# Nanobody mutations at an interface with phosphoribosyl-AMP cyclohydrolase

The target is bacterial phosphoribosyl-AMP cyclohydrolase.

Target sequence: MSDPLLDAADFTDDGLIPAIVQDAETDQVLMMAYMTAETLQETLDTGRMVYWSRSRQERWVKGQTSGHTQTVEEARLDCDGDTLLFRVHQEGGACHTGFRSCFHRRAADDGWTTDGEKVFDPDAVYE

Starting nanobody sequence: QWQLVESGGGLVQAGGSLRLSCTASGFTLGPYHMAWYRQTAGNEREWVAFINSDDWTSYAKSVKGRFTISRDNAKNTVYLQMNSLKPEDTAVYYCATTKSAILPREDLHWGQGTPVTVSS

Computed backbone of the complex, before any changes:
Amino acid sequence: MSDPLLDAADFTDDGLIPAIVQDAETDQVLMMAYMTAETLQETLDTGRMVYWSRSRQERWVKGQTSGHTQTVEEARLDCDGDTLLFRVHQEGGACHTGFRSCFHRRAADDGWTTDGEKVFDPDAVYE
Amino acid sequence: QWQLVESGGGLVQAGGSLRLSCTASGFTLGPYHMAWYRQTAGNEREWVAFINSDDWTSYAKSVKGRFTISRDNAKNTVYLQMNSLKPEDTAVYYCATTKSAILPREDLHWGQGTPVTVSS
């Protein structure tokens, strides 16, 4: 049975929709990732963020292995219907690099400079 | 017609325990996601814990390991077991529900709240 929330979403020809993920407590943008209709439906049904990995061609439940989970507080759809915004309660880090946010590199005079909050050692988790 | 009634709040010494209950009437809570929030004076309601319809749970960092959310569908009730209480846990506690996983505060069905005071 189709969810009206899914019906409003405008997926690409490849069946994907980008999702911006924002920290519900701090408003920090944590990551951007892609979803299919199926992973979006699972996210809405469970309150757990479920993504589609383009590189691995598979769904993944955020934090299912690592414990770095994202619990959905709120979902929004942009004016064209082709981008989602999720506000989440995140445990740990969004990024495999160990940072709370995947946007931990900022532009500086001599290139991209890392200045984000590191919340775990990725070599200890992903080795 | 949908009502959520929190109970079990009160005054407790730091280090103590308290069990909050949230009983639903006018609907069966089993297919819904349930959450606890708390509010201190001068602040917005703060998310505390979440349980989905399949009993998957998640917790705010400040309470993880000390608080446990659970539910008993036969009693139409959700619980928050609060252990190792700290003065910082002093707040009015609210339960909330929605049919889907999207829980903006404006669209939640809220209870009236139960006050908890943790003295040092």
């Amino acid at each position: 049975m189709s969810d009206p929330l899914l019906d409003a979403a405008d997926f690409t020809d490849d069946g994907l929709i980008p999702a911006i993920v924002q920290d519900a407590e701090t408003d920090q943008v944590l990551m951007m990732a892609y979803m299919t209709a199926e992973t979006l439906q699972e996210t809405l049904d469970t309150g757990r963020m479920v993504y589609w990995s383009r590189s691995r061609q598979e769904r993944w439940v955020k934090g299912q292995t690592s414990g770095h989970t994202q619990t959905v507080e709120e979902a929004r759809l942009d004016c064209d219907g082709d981008t989602l915004l999720f506000r989440v309660h995140q445990e740990g880090g969004a990024c495999h690099t160990g940072f709370r946010s995947c946007f931990h590199r900022r532009a500086a005079d001599d290139g991209w400079t890392t200045d984000g909050e590191k919340v775990f050692d990725p070599d200890a988790v992903y080795e | 017609q949908w009502q959520l009634v929190e109970s079990g709040g009160g005054l407790v010494q730091a280090g103590g325990s308290l069990r909050l209950s949230c009983t639903a009437s006018g609907f069966t809570l089993g297919p819904y996601h349930m959450a606890w929030y708390r509010q201190t004076a001068g602040n917005e309601r703060e998310w505390v814990a979440f349980i989905n319809s399949d009993d998957w749970t998640s917790y705010a960092k400040s309470v993880k390991g000390r608080f446990t959310i659970s539910r008993d569908n036969a009693k139409n009730t959700v619980y928050l077991q609060m252990n190792s209480l700290k003065p910082e846990d002093t707040a009015v506690y609210y339960c909330a529900t929605t049919k889907s996983a999207i829980l903006p505060r404006e669209d939640l069905h809220w209870g009236q709240g139960t006050p908890v005071t943790v003295s040092s």

All structures and effects on binding are computed rather than measured.

## The binder loops around target L44 to R48

Trial 1 introduces H33M in CDR1 and S100I in CDR3. Binder H33 hydrogen-bonds to the target D45 backbone and rests against target T46, while S100 grazes target L44. The variant is predicted to bind more tightly than the starting design and becomes the template for further mutations. M33 packs against target D45 and T46, and I100 against target L44. Added nonpolar contact probably outweighs the lost hydrogen bond, though neither mutation can be credited alone.

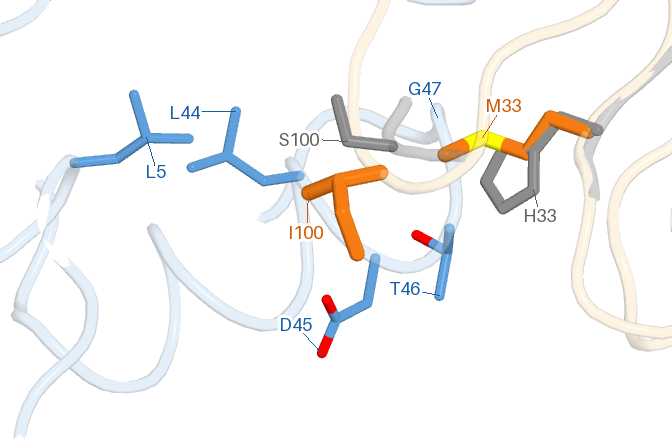
H33M and S100I beside target L44 to G47, with old side chains gray, new ones orange and target residues blue. These views use one predicted model apiece and draw its polar contacts as dashes; some don't hold up in repeat predictions, and the text doesn't count them.

Trial 2 makes F50L and N52T in CDR2, where F50 covers target G47 and T71 and N52 hydrogen-bonds to the target T46 backbone. Predicted binding is sharply down. No reliable pose emerges, but losing both a flat ring and a hydrogen-bonding amide is a plausible cause.

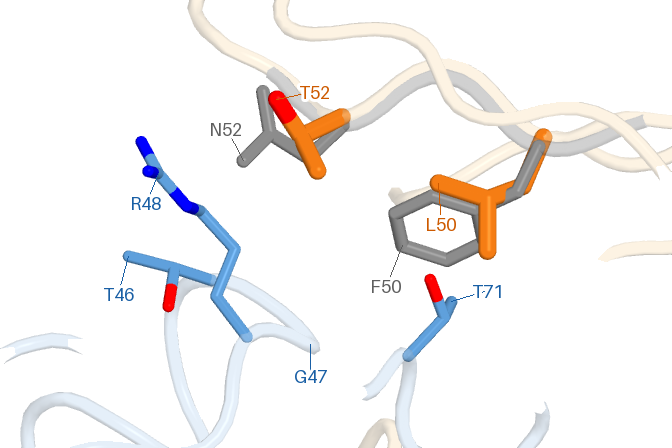
F50L and N52T overlaid on the template pose, near target T46, G47 and T71.

Trial 3 combines M33N and A101D, replacing side chains that touch target D45 and T46, and target L44, respectively. The pair is expected to make the binder stick far less tightly. The variant cannot be placed with confidence; polar or charged groups may suit these packing sites poorly.

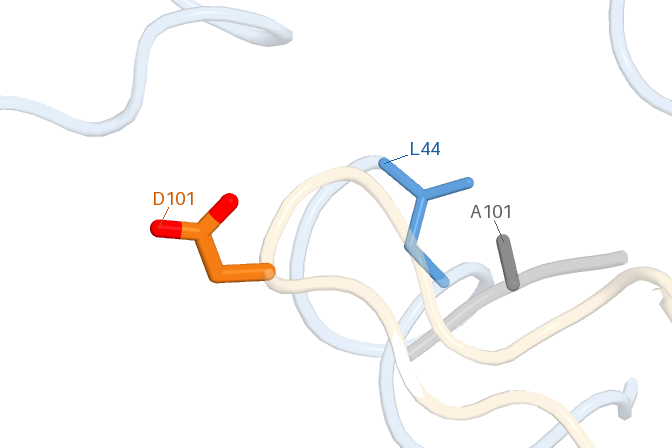
A101D overlaid on the template pose, beside target L44.

Trial 4 tests F50M, at the contact with target G47 and T71, and A101S, at target L44. This variant is modelled to bind much less tightly than the template. M50 keeps the same partners and binder S58 gains packing against target T71, but S101 only brushes target L5. Lost leucine contact, the missing ring or both may be responsible.

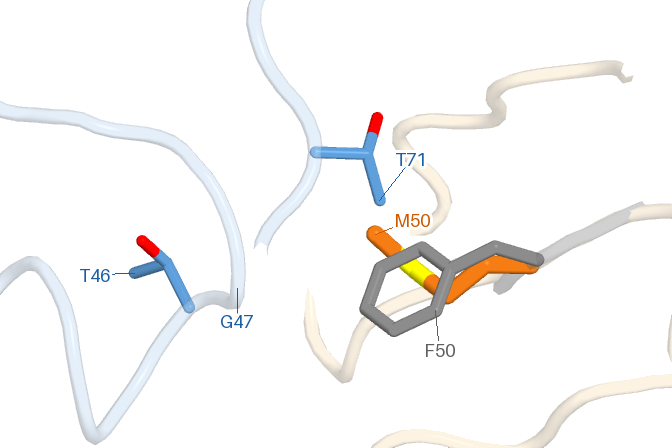
F50M beside target T46, G47 and T71.

Trial 5 applies M33Y and N52Q to the residues that pack against target D45 and T46 and bond to the T46 backbone. Computed binding falls steeply. The pose is uncertain, and the larger side chains may crowd this stretch of the target.

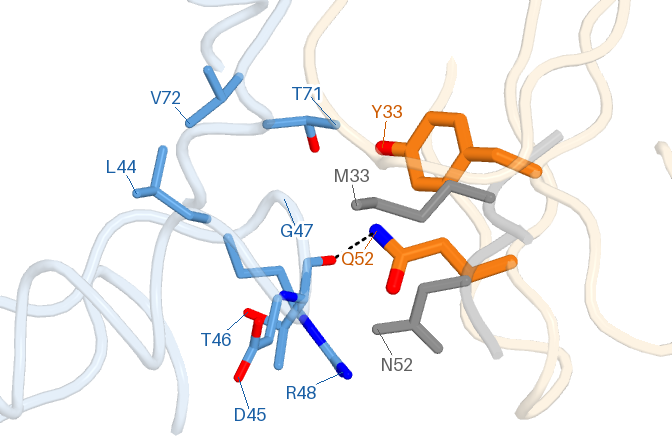
M33Y and N52Q near target L44 to R48.

Trial 6 pairs N52Q with I100Y, altering the partners of the target T46 backbone and target L44. The predicted hold on the target is far weaker. Without a dependable pose, excess length at 52 and excess bulk at 100 both remain possible explanations.

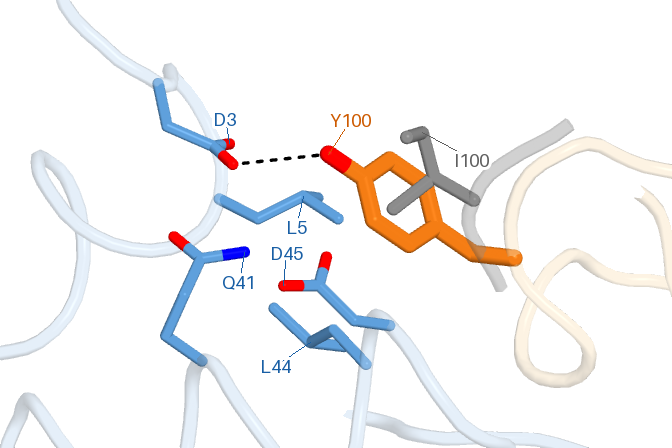
I100Y among target L5, Q41, L44 and D45.

Trial 7 introduces N52E and W56E. Binder N52 bonds to the target T46 backbone, and W56 lies against target R48 and T69. The variant is predicted to bind much less tightly, with no settled pose. Glutamate might seem suited to a nearby arginine, but it supplies neither an amide donor nor a broad ring, which may explain the loss.

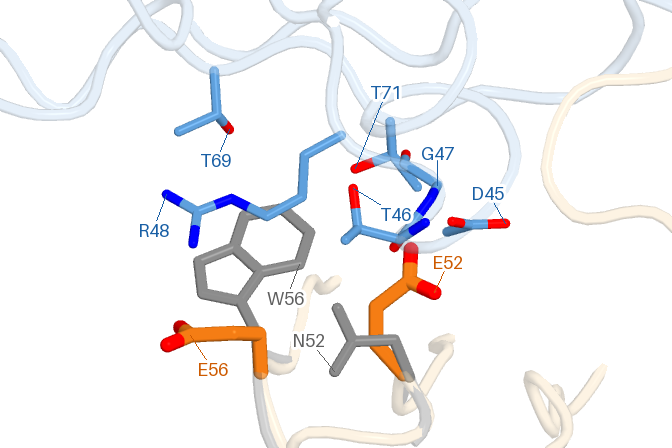
N52E and W56E overlaid on the template pose, near target T46, R48 and T69.

Trial 8 makes W56D, at target R48 and T69, and I100R, at target L44. Modelled binding is far lower. R100 retains its leucine contact and forms salt bridges with target D3 and D45, and the binder T57 backbone bonds to target R48. D56, however, scarcely reaches that arginine, suggesting that the new polar contacts do not repay the lost tryptophan packing.

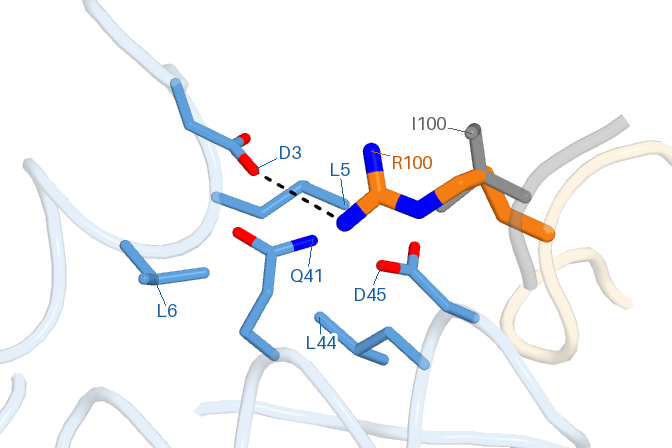
I100R near target D3, L44 and D45.

## CDR2 and the edges of the interface

Trial 9 applies S53T and D55G to binder residues with no stable target contact. The pair is predicted to tighten binding, and both enter the template. T53 lightly touches target D45, G55 makes no lasting contact, and M33 gains packing against target G47. These small changes explain little; glycine may ease the CDR2 turn.

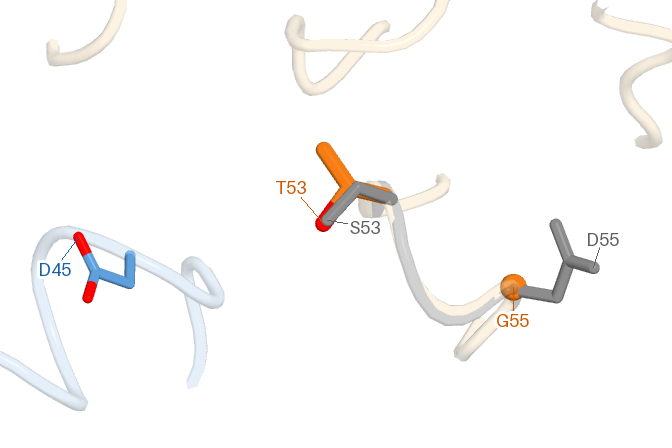
S53T and D55G with target D45.

Trial 10 combines W56E with K99H. Binder W56 covers target R48 and T69, while K99 skims target E73 and E74. The variant is computed to bind far less tightly. H99 packs against target E74, and binder T57 and S58 hydrogen-bond to target R48, but E56 hardly touches it. Binder W47 and I100 also lose packing against target T71 and E74, respectively. Removal of the tryptophan is again a likely contributor.

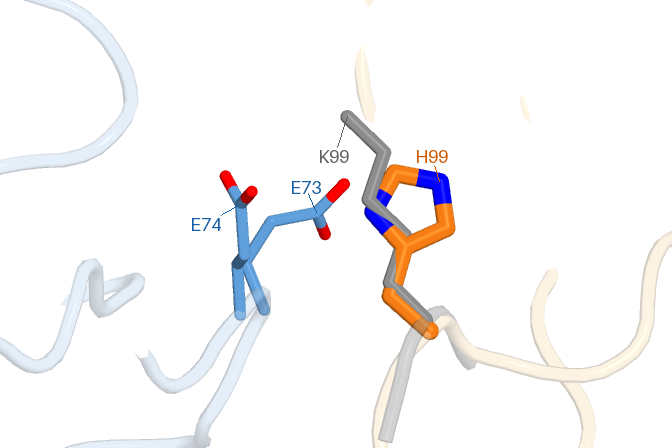
K99H beside target E73 and E74.

Trial 11 tests T53R and S58N, where T53 grazes target D45 and S58 hydrogen-bonds to target T71. Predicted binding drops sharply. R53 bonds to the target D45 backbone and N58 to target T69 and T71, yet M33 loses target G47 and W47 loses target T71. The extra hydrogen bonds may come at the expense of close fit.

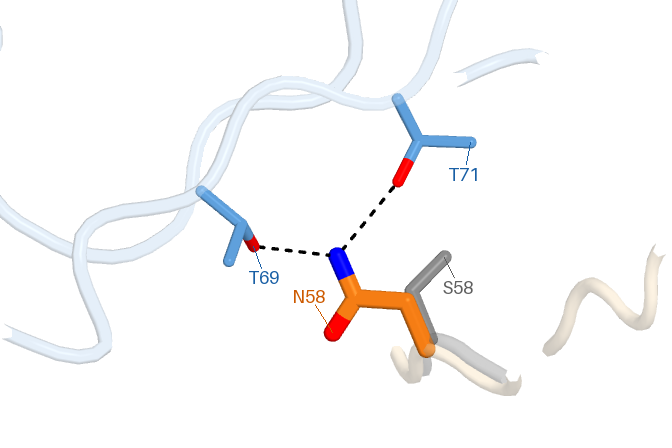
S58N beside target T69 and T71.

## CDR3 and the contacts along target T71 to A75

Trial 12 introduces I102G and R105P. Neither residue holds a steady contact in the template, although R105 forms a salt bridge with target E73 in the starting design. The mutations are expected to make the binder stick more tightly, and both are kept.

The pose shifts, and binder G102 and A101 form backbone-to-backbone hydrogen bonds with target A75 and L44, respectively. A101 also packs against target L44 and V72, while M33 releases target G47 and I100 releases target V72 and E74. Glycine may let the main chain approach, and proline may stiffen the loop, but their effects are not separated.

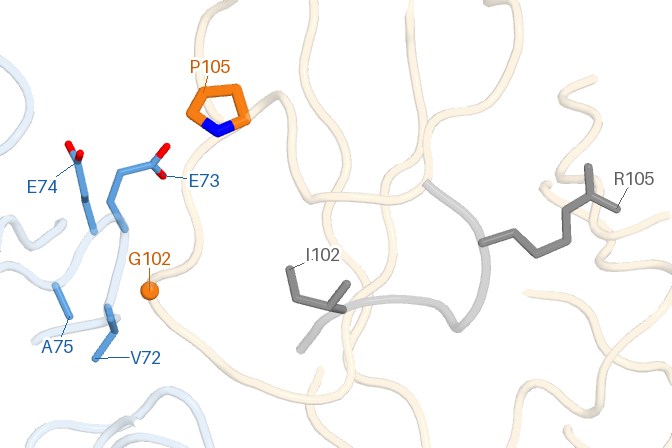
I102G and R105P near target V72 to A75, with the old binder overlaid on the new pose.

Trial 13 makes A101P and G102I at the residues bonded to the target L44 and A75 backbones. The variant is predicted to bind much less tightly than the template. Neither position keeps a stable contact, probably because proline lacks a backbone NH and isoleucine obstructs close approach.

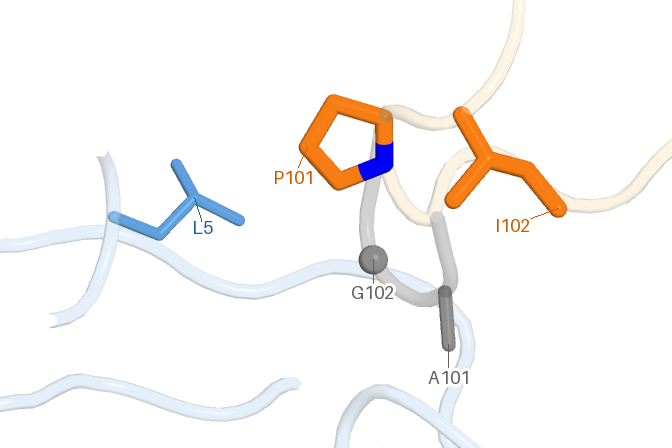
A101P and G102I with target L5, the old binder overlaid on the new pose.

Trial 14 pairs N52T with G102I, changing the partners of the target T46 and A75 backbones. Computed binding is steeply down. No trustworthy pose results, possibly because anchors in CDR2 and CDR3 are disturbed together.

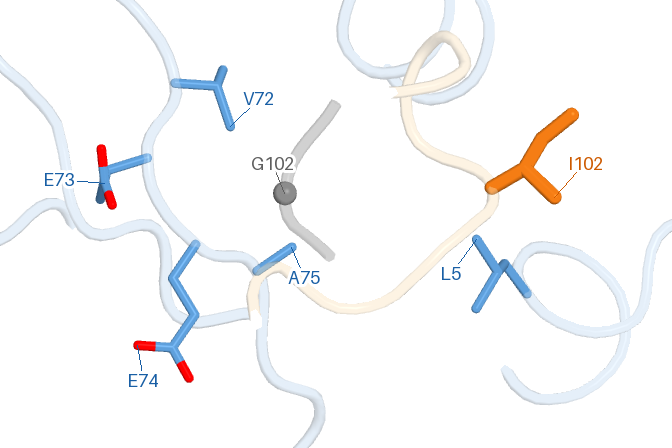
G102I overlaid on the template pose, near target V72 to A75.

Trial 15 tests F50S and S58L, where F50 covers target G47 and T71 and S58 bonds to that same threonine. The modelled hold is far weaker. The pose is unresolved, but the removal of a ring and of the S58 hydroxyl plausibly leaves target T71 poorly matched.

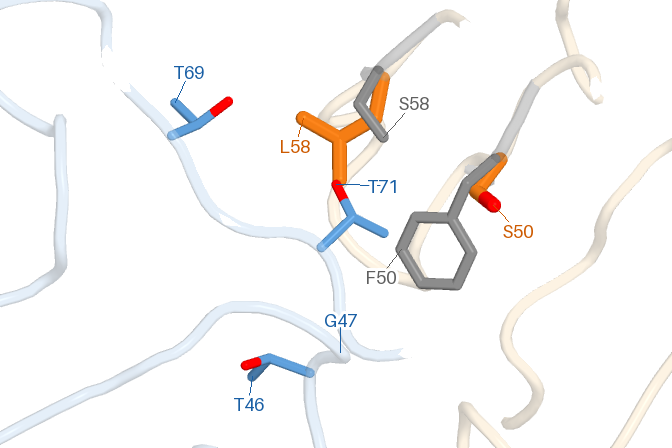
F50S and S58L overlaid on the template pose, near target G47, T69 and T71.

Trial 16 combines M33R and A101L. Binder M33 rests on target D45 and T46, while A101 bonds to the target L44 backbone and packs against target L44 and V72. The variant is predicted to bind less tightly.

In a shifted pose, R33 bonds to the target V72 backbone and L101 keeps only its packing against target L44. Binder F50, D54 and P104 gain contacts with target H89, R48 and E74, but binder Y37, W47 and F50 lose packing against target E73, T71 and G47, respectively. The larger side chains appear to displace the binder.

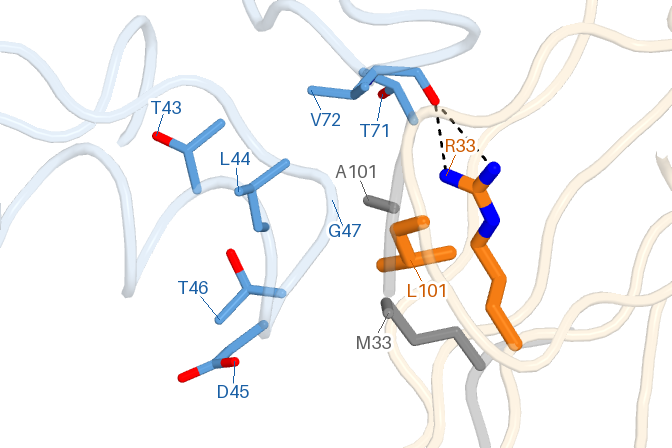
M33R and A101L among target L44, D45, T46 and V72.

## The whole interface

The best design comes from trial 12 and carries H33M, S53T, D55G, S100I, I102G and R105P. Its interface is confidently modelled, and its predicted binding is far better than that of the starting design.

Final sequence: QWQLVESGGGLVQAGGSLRLSCTASGFTLGPYMMAWYRQTAGNEREWVAFINTDGWTSYAKSVKGRFTISRDNAKNTVYLQMNSLKPEDTAVYYCATTKIAGLPPEDLHWGQGTPVTVSS

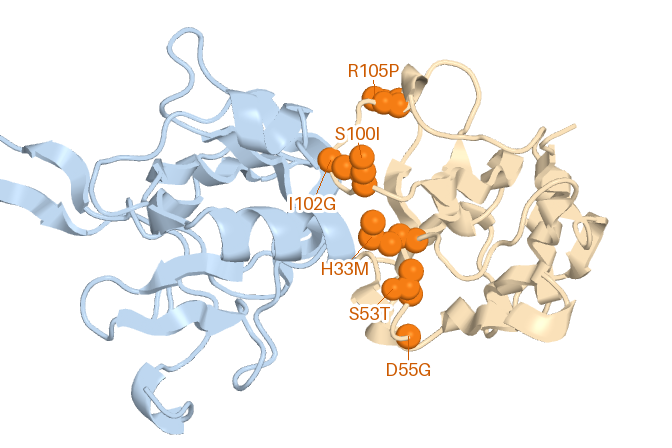
The final complex, with the target pale blue, the binder pale orange and side chains that differ from the start as orange spheres.

The predictions favor nonpolar binder residues of moderate size, M33 and I100, against target L44 to T46, and aromatic F50 and W56 over target G47, R48, T69 and T71. They favor short polar N52 and S58 for hydrogen bonds to target T46 and T71, and small A101 and G102 where the backbones meet. In the framework, Y37, W47 and K64 engage target E73, H89 and E91, respectively, though no trial varies them.

Because all mutations come in pairs, these preferences are inferences. They argue against removing the CDR2 aromatics, replacing N52, or adding bulk at 101 and 102, and against trading close packing for extra salt bridges or side-chain hydrogen bonds.